The starting design is a 63-residue minibinder modelled against bacterial ribonuclease H, which it meets mainly through its fourth helix and the loop that follows.

Target sequence: MKKVIIYTDGACRGNGQENTIGAYGIVLMYGEHKKEIKKAFRDTTNNIMELSAVVEALSLLKEPCSIELYSDSAYVINAINQKWLDNWKKNNWKTASKSPVKNKELWEKLDELLKKHSVKFIKVKGHSDNEYNNRCDKLANEAMDEFNV

Starting binder sequence: MSEIERLAKKAAELADSGEFKEAARLVLSPENSKLYEEHAAKYPNSKAAQYLETFKQMPDYEQ

Backbone model:
Amino acid sequence: MKKVIIYTDGACRGNGQENTIGAYGIVLMYGEHKKEIKKAFRDTTNNIMELSAVVEALSLLKEPCSIELYSDSAYVINAINQKWLDNWKKNNWKTASKSPVKNKELWEKLDELLKKHSVKFIKVKGHSDNEYNNRCDKLANEAMDEFNV
Amino acid sequence: MSEIERLAKKAAELADSGEFKEAARLVLSPENSKLYEEHAAKYPNSKAAQYLETFKQMPDYEQ
Repeated sequence: MKKVIIYTDGACRGNGQENTIGAYGIVLMYGEHKKEIKKAFRDTTNNIMELSAVVEALSLLKEPCSIELYSDSAYVINAINQKWLDNWKKNNWKTASKSPVKNKELWEKLDELLKKHSVKFIKVKGHSDNEYNNRCDKLANEAMDEFNV
Repeated sequence: MSEIERLAKKAAELADSGEFKEAARLVLSPENSKLYEEHAAKYPNSKAAQYLETFKQMPDYEQ
């Protein structure tokens, strides 16, 4: 399998409601090859951006890969590494409080992608000096800056 | 530092150290959850709002 390293980061601006803009940045690396992606959206959330970045990054891969994916997202990291996704699938997509799990369709897309690839999810600490996590943050902010122009 | 900012910082520290169940208990406890929900209504993009939404998604685990 090809070994791919992926960094993602998501962000939002505004007070919610109609003036919210969010974005994500993605860095994919394979050998000396590097690809960068940024995209902005209206009326979204931090958690949707963080999850959407992972789904898009994995969707770009045209063959099964061995992947290390770095994220500072408690939402994404817990869902995978604390087996929230596995338990949601067993429990008819309900939370502990019996409410419907949010973003089910994105999670279903991710689950499908995880069957195609070998993915290890690695937590990036908040406030770290990680170069590629910082690059993803910059990409997301650039996408939002360009969106308002 | 406001109370919600202190709680959000503590939840972040717990999550960063891998203590996710304790972070969830802090955020969702009866004494704290009302404060988080009131804050999230005003500031839906804040870190506190994000932690509230994140930990409300936690499933039941088989014990």

On the binder's helix 4, Gln50 and Thr54 hydrogen-bond to target Asn47, and Glu53 forms a salt bridge with target Lys102. Binder residues from Thr54 to Tyr61 gather around the target's Trp84 and Trp88. Elsewhere, binder Asp16 pairs with target Lys123, and binder Pro44 and Asn45 meet the target at Gly14 and Asn15. All structures and binding outcomes described here are computed, with none measured experimentally. Each variant carries replacements in the binder and is compared with the baseline, the best design up to that point.

## Variant 1

In p.Ala24Arg + p.Gln57Glu + p.Met58Gln + p.Tyr61Glu, only Ala24 starts without a stable target contact. Gln57 engages target Trp88 and Lys102, Met58 meets Trp84 and Ala96, and Tyr61 hydrogen-bonds to Trp84 and the Gln82 backbone. With these replacements introduced, predicted affinity falls.

Binder Glu57 and Gln58 preserve the earlier contacts and Arg24 adds none, while Glu61 disengages. Loss of the tyrosine's hydrogen bonds is the likeliest cause, although it is not tested alone.

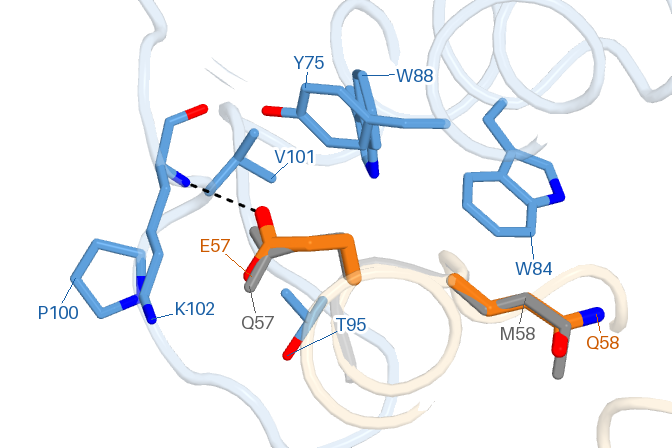
Replacements p.Gln57Glu + p.Met58Gln near target Trp84, Trp88 and Lys102, with old side chains gray, new ones orange and target residues blue. Here and below, any dashes link polar atoms that lie close in one sampled model; a bond that most other predictions lack is treated as absent in the text.

## Variant 2

The set p.Tyr51Asp + p.Lys56Leu + p.Met58Tyr + p.Pro59His alters helix 4 and the following loop. Tyr51 and Lys56 only graze the target, whereas Met58 rests on target Trp84 and Pro59 on Trp84, Asn87 and Trp88. The affinity prediction is sharply down.

The binder can no longer be placed reliably, so its new contacts are unknown. Exchanging a compact, rigid proline and a flexible methionine for aromatic residues may spoil the loop's fit against the tryptophans.

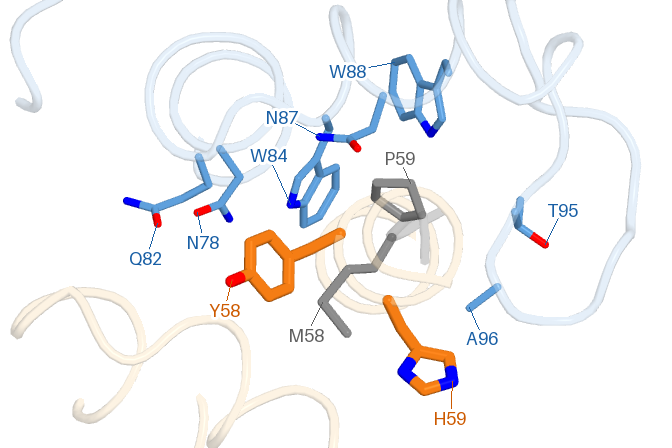
Replacements p.Pro59His + p.Met58Tyr, laid onto the baseline pose near target Trp84, Asn87 and Trp88.

## Variant 3

Before p.Gln50Glu + p.Tyr51Trp + p.Thr54Ser + p.Asp60Glu, Gln50 hydrogen-bonds to target Asn47 and Glu50, and Tyr51 brushes Ala74. Thr54 lies against target Ala74, Tyr75 and Trp84, and Asp60 against Ala96. Introduced into the binder, these replacements severely compromise predicted affinity.

The binder's new Glu50 sits close to the target's own Glu50, where repulsion is likely. Binder Ser54 retains only glancing contacts, and Phe55 leaves target Trp84. Packing of Trp51 against target Ala74 and a salt bridge from Glu60 to target Lys98 apparently fail to compensate.

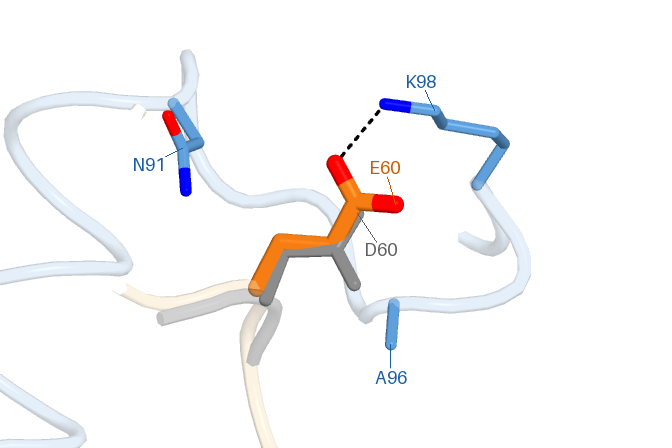
Replacement p.Asp60Glu beside target Asn91, Ala96 and Lys98.

## Variant 4

The replacements p.Asp16Leu + p.Pro44Asp + p.Pro59Ala + p.Tyr61Phe span the interface. Asp16 pairs with target Lys123, Pro44 touches Asn15, and Pro59 and Tyr61 both contact Trp84. In the modelling, this variant looks like a much worse binder than the baseline.

No dependable binding arrangement emerges. Leucine cannot form a salt bridge, phenylalanine lacks the tyrosine hydroxyl, and removing prolines may loosen both loops, so several causes are plausible.

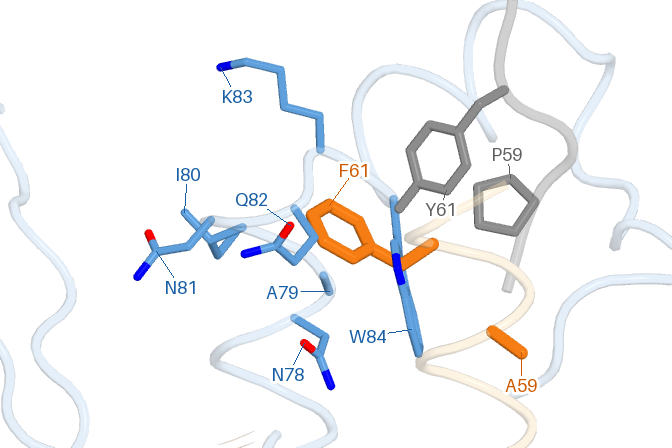
Replacements p.Tyr61Phe + p.Pro59Ala, superimposed on the baseline pose near target Asn78, Gln82 and Trp84.

## Variant 5

With p.Pro44Met + p.Asn45His + p.Phe55Leu + p.Asp60Glu, the outgoing residues contact target Asn15, the Gly14 backbone, Trp84 and Ala96, respectively. The complex is predicted to hold together far less tightly than that of the baseline.

Its geometry is too uncertain for contacts to explain the loss. Binder Glu60 is compatible with a defined complex in variant 3, which tentatively points to the other replacements.

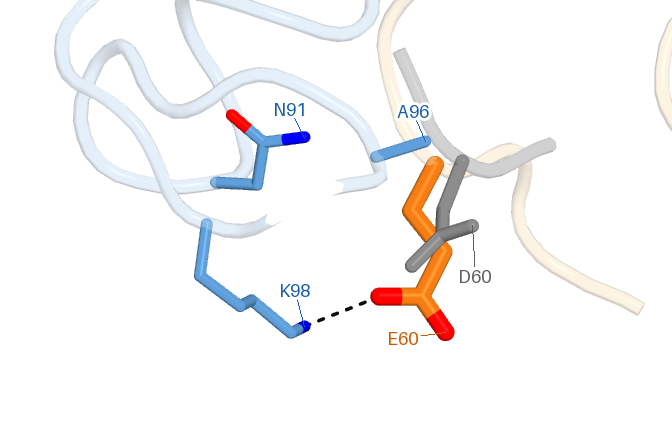
Replacement p.Asp60Glu with target Asn91, Ala96 and Lys98.

## Variant 6

The pair p.Gln50Gly + p.Thr54Ser shortens helix 4 side chains that hydrogen-bond to target Asn47. Gln50 also meets target Asn46 and Glu50, and Thr54 meets Ala74, Tyr75 and Trp84. With this pair introduced, computed affinity falls steeply.

Gly50 scarcely reaches target Asn47, and Ser54 keeps only the packing against Tyr75. Binder Phe55 loses target Trp84, although Gln57 gains packing against Trp88. The lost hydrogen bonds and thinner packing probably account for the decline, but the share of each replacement is unresolved.

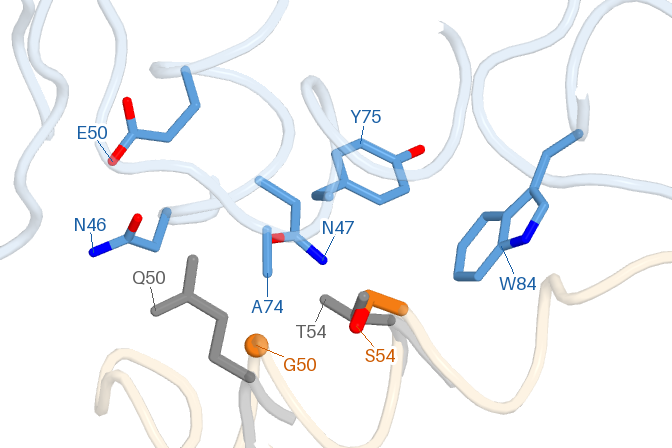
Replacements p.Thr54Ser + p.Gln50Gly facing target Asn47, Tyr75 and Trp84.

## Variant 7

In p.Pro44Glu + p.Glu53His + p.Gln57Glu + p.Pro59Ala, the original Pro44 touches target Asn15, Glu53 and Gln57 engage Lys102, and Pro59 lies against Trp84, Asn87 and Trp88. Predicted affinity registers a large drop.

The model finds no trustworthy placement. Binder Glu57 keeps its contacts in variant 1, so removal of the acid at position 53 or of the prolines seems the more likely cause.

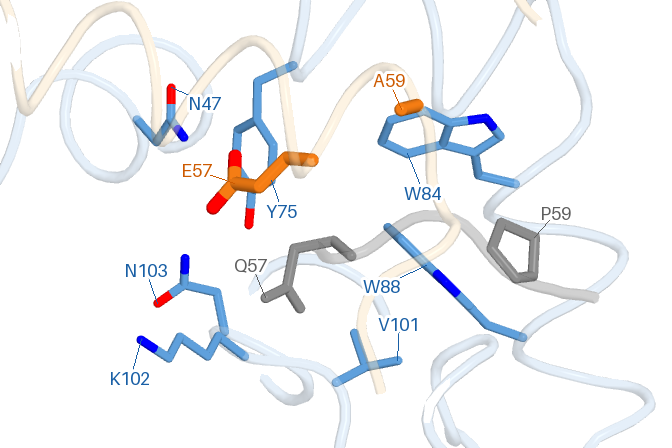
Replacements p.Gln57Glu + p.Pro59Ala, laid onto the baseline pose near target Trp84, Trp88 and Lys102.

## Variant 8

The pair p.Gln50Phe + p.Pro59Met replaces the glutamine facing target Asn46, Asn47 and Glu50 and the proline facing the tryptophans. Together, they leave expected affinity greatly reduced.

The bound position is unresolved. Phenylalanine offers no side-chain hydrogen bonds to a polar patch, and methionine lacks proline's backbone constraint, so either could be responsible.

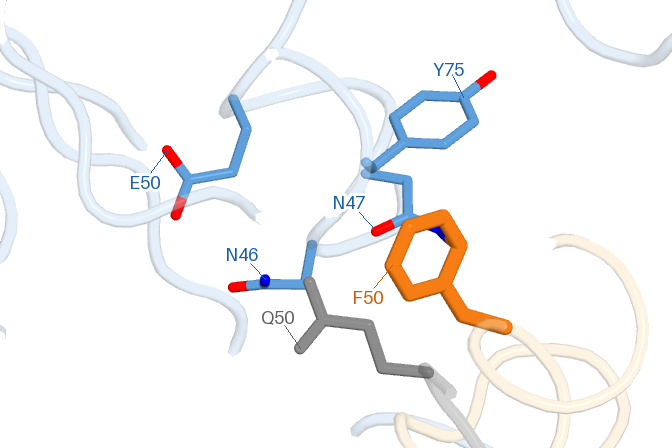
Replacement p.Gln50Phe beside target Asn46, Asn47, Glu50 and Tyr75.

## Variant 9

The set p.Thr54Met + p.Lys56Thr + p.Gln57Trp + p.Asp60Trp begins with the threonine enclosed by target Asn47, Ala74, Tyr75 and Trp84. Lys56 skims target Thr95, Gln57 engages Trp88 and Lys102, and Asp60 touches Ala96. The variant is predicted to be a far poorer binder than the baseline.

No convincing complex is obtained. Larger side chains at binder positions 54, 57 and 60 may crowd surfaces that already meet.

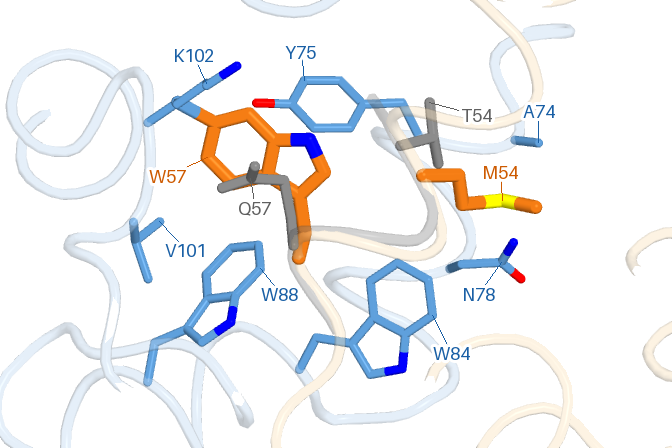
Replacements p.Gln57Trp + p.Thr54Met, superimposed on the baseline pose near target Tyr75, Trp84, Trp88 and Lys102.

## Variant 10

Both of p.Pro44Thr + p.Tyr61His fall in loops, where Pro44 touches target Asn15 and Tyr61 hydrogen-bonds to Gln82 and Trp84. The modelled complex binds less tightly than the baseline.

Thr44 gains a hydrogen bond to the backbone of target Gly16, and binder Asn45 settles against target Cys12 and Gly14. His61, however, makes only marginal contact. As in variant 1, a shorter residue at position 61 appears unable to match the tyrosine's reach.

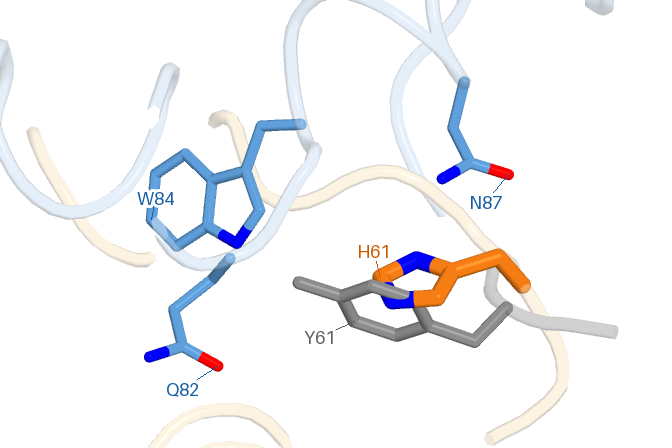
Replacement p.Tyr61His near target Gln82, Trp84 and Asn87.

## Variant 11

Before p.Asp16Phe + p.Glu53Met + p.Phe55Ala + p.Met58Tyr, Asp16 and Glu53 form salt bridges with target Lys123 and Lys102, while Phe55 and Met58 lean on Trp84. With these replacements, predicted affinity falls substantially.

The binder's position cannot be established. Removing the acidic partners of both lysines is a plausible cause, as is disturbed packing around target Trp84.

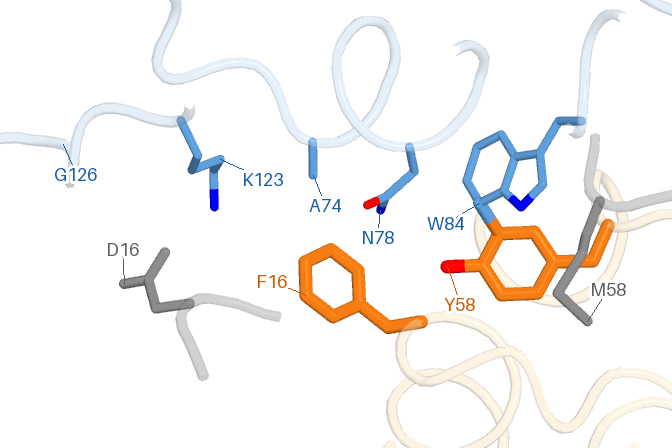
Replacements p.Met58Tyr + p.Asp16Phe with target Asn78, Trp84 and Lys123.

## Variant 12

In p.Ile4Val + p.Glu53Asp + p.Met58Gln + p.Asp60Ser, Ile4 has no persistent target contact. Glu53 pairs with target Lys102, Met58 meets Trp84 and Ala96, and Asp60 touches Ala96. The computed affinity is down.

Asp53 keeps the salt bridge and adds a hydrogen bond to target Asn47, while Gln58 preserves the methionine's contacts. Ser60 trades target Ala96 for a backbone hydrogen bond to Asn91. These contacts do not readily explain the loss, though polar glutamine may suit a tryptophan face less well than methionine does.

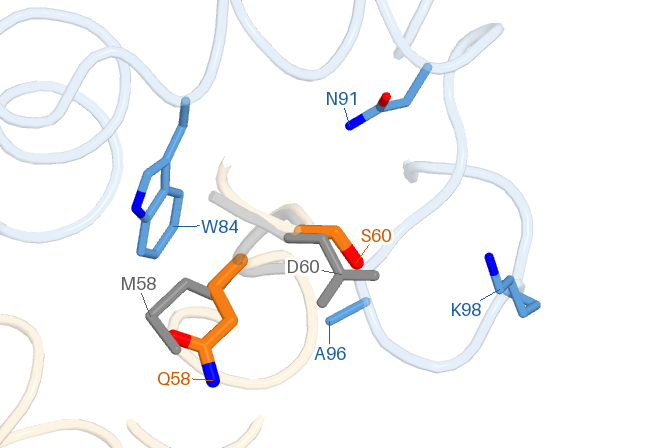
Replacements p.Met58Gln + p.Asp60Ser near target Trp84, Asn91 and Ala96.

## Variant 13

The set p.Phe20Tyr + p.Gln50Lys + p.Phe55Met + p.Lys56Tyr reaches into helix 2, where Phe20 lies against target Asn78 and Gln82. Gln50 hydrogen-bonds to target Asn47 and Glu50, Phe55 touches Trp84, and Lys56 grazes Thr95. Introduced together, the replacements give a much weaker predicted affinity.

Lys50 keeps the packing against target Asn46 but loses the hydrogen bonds, and forms no salt bridge with target Glu50 despite its opposite charge. Tyr20 loses target Asn78, and Met55 hardly reaches Trp84. These losses probably accumulate.

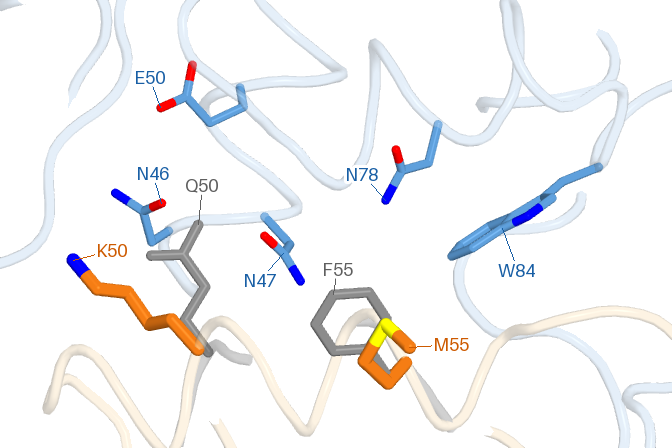
Replacements p.Gln50Lys + p.Phe55Met facing target Asn46, Asn47, Glu50 and Trp84.

## Variant 14

The pair p.Ala15Glu + p.Thr54Ser changes a helix 1 alanine with no stable target contact and the threonine that meets target Asn47, Ala74, Tyr75 and Trp84. By prediction, this variant looks like a better binder than the baseline, and both replacements are carried forward.

Glu15 reaches target Asn78 with a new hydrogen bond. Ser54 lies against target Tyr75, and binder Phe55 again leaves Trp84. Binder Gln50 gives up target Asn46 and Glu50 for closer engagement of Asn47, including backbone hydrogen bonds. Since Ser54 also appears in variants 3 and 6, its effect may depend on context: here Gln50 remains to hold Asn47, and Glu15 extends the interface.

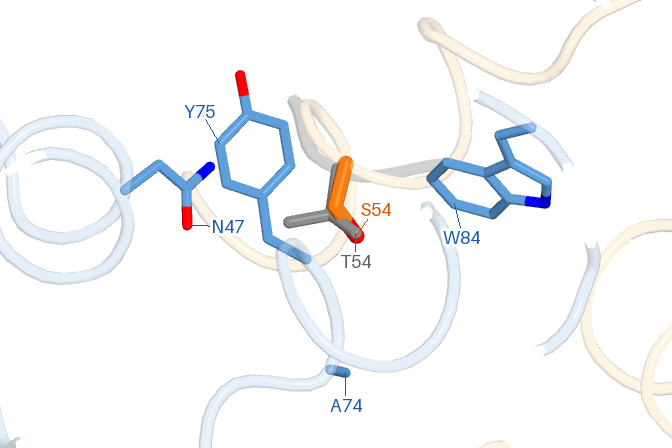
Replacement p.Thr54Ser among target Asn47, Ala74, Tyr75 and Trp84.

## Variant 15

On the new baseline, p.Glu53Ala + p.Pro59Trp replaces the salt-bridge partner of target Lys102 and the proline resting on Trp84, Asn87 and Trp88. The complex is expected to bind far less tightly than the baseline.

No reliable docking geometry remains. Alanine cannot pair with the lysine, and tryptophan may not fit the proline's site. Because smaller and larger substitutes for Pro59 accompany the same result, its shape and rigidity may matter more than its size.

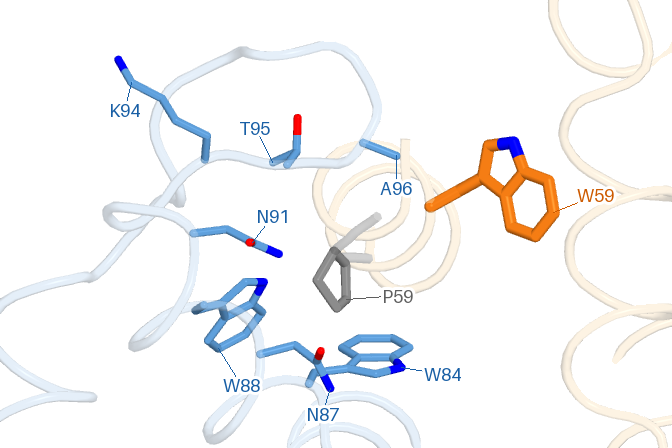
Replacement p.Pro59Trp, laid onto the baseline pose near target Trp84, Asn87 and Trp88.

## Variant 16

In p.His39Tyr + p.Ala48Ile + p.Gln50Gly + p.Lys56Tyr, His39 on helix 3 and Ala48 on helix 4 lack lasting target contacts. Gln50 holds target Asn47, and Lys56 brushes Thr95. With these replacements introduced, predicted affinity rises, and all four are retained.

Tyr39 and Ile48 remain without stable contacts, and Tyr56 stays peripheral. Gly50 keeps a backbone hydrogen bond to target Asn47, while binder Asn45 gains packing against target Thr45 and hydrogen bonds to the backbones of Thr44 and Asn46. Removing the glutamine side chain may let this loop approach more closely. However, Gly50 with Ser54 fares very poorly in variant 6, so any benefit presumably depends on Glu15 or the accompanying replacements.

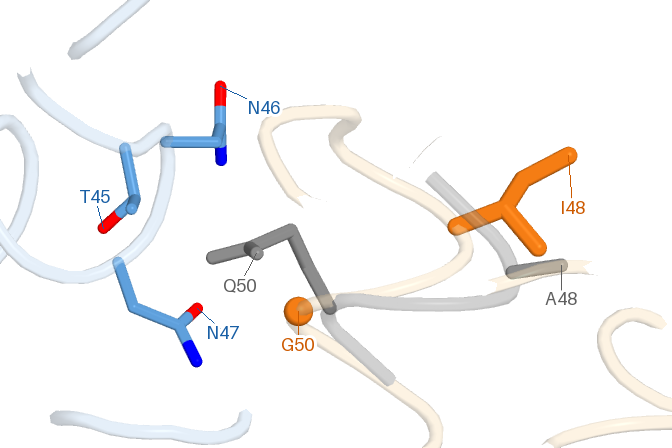
Replacements p.Gln50Gly + p.Ala48Ile beside target Thr45, Asn46 and Asn47.

## The resulting design and the target's preferences

Variant 16 is the best design overall, with a confidently modelled interface and far better predicted binding than the starting design. It carries p.Ala15Glu + p.His39Tyr + p.Ala48Ile + p.Gln50Gly + p.Thr54Ser + p.Lys56Tyr.

Final binder sequence: MSEIERLAKKAAELEDSGEFKEAARLVLSPENSKLYEEYAAKYPNSKIAGYLESFYQMPDYEQ

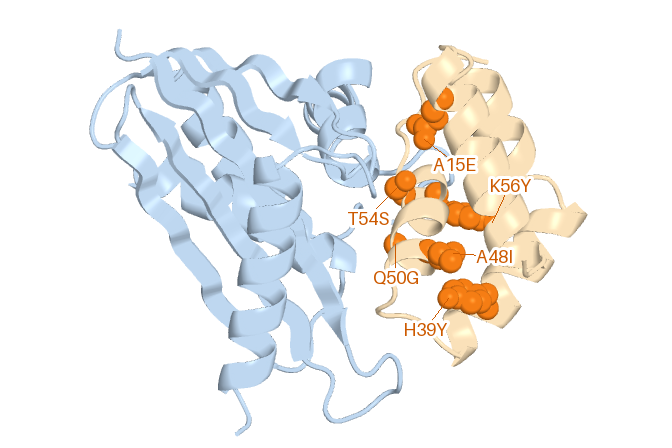
The whole final complex, with the target pale blue, the binder pale orange and side chains that differ from the start as orange spheres.

Because replacements always occur in combination, preferences at single positions remain inferences. The predictions favor a binder that covers target Trp84, Asn87 and Trp88 with Gln57, a nonpolar Met58, a rigid Pro59 and a long aromatic Tyr61. They also favor acidic residues at binder positions 16 and 53, opposite target Lys123 and Lys102, and a hydrogen-bonding glutamate at 15 that reaches target Asn78.

Along target Thr44 to Asn47, the favored arrangement relies largely on backbone hydrogen bonds involving binder Asn45 and Gly50, with a small residue at 54 against target Tyr75. Glycine at 50 and serine at 54 are favored only alongside the other retained replacements. The predictions argue against charged or aromatic residues at 50, bulk at 54, removal of either lysine's acidic partner, and replacement of Pro59 or Tyr61.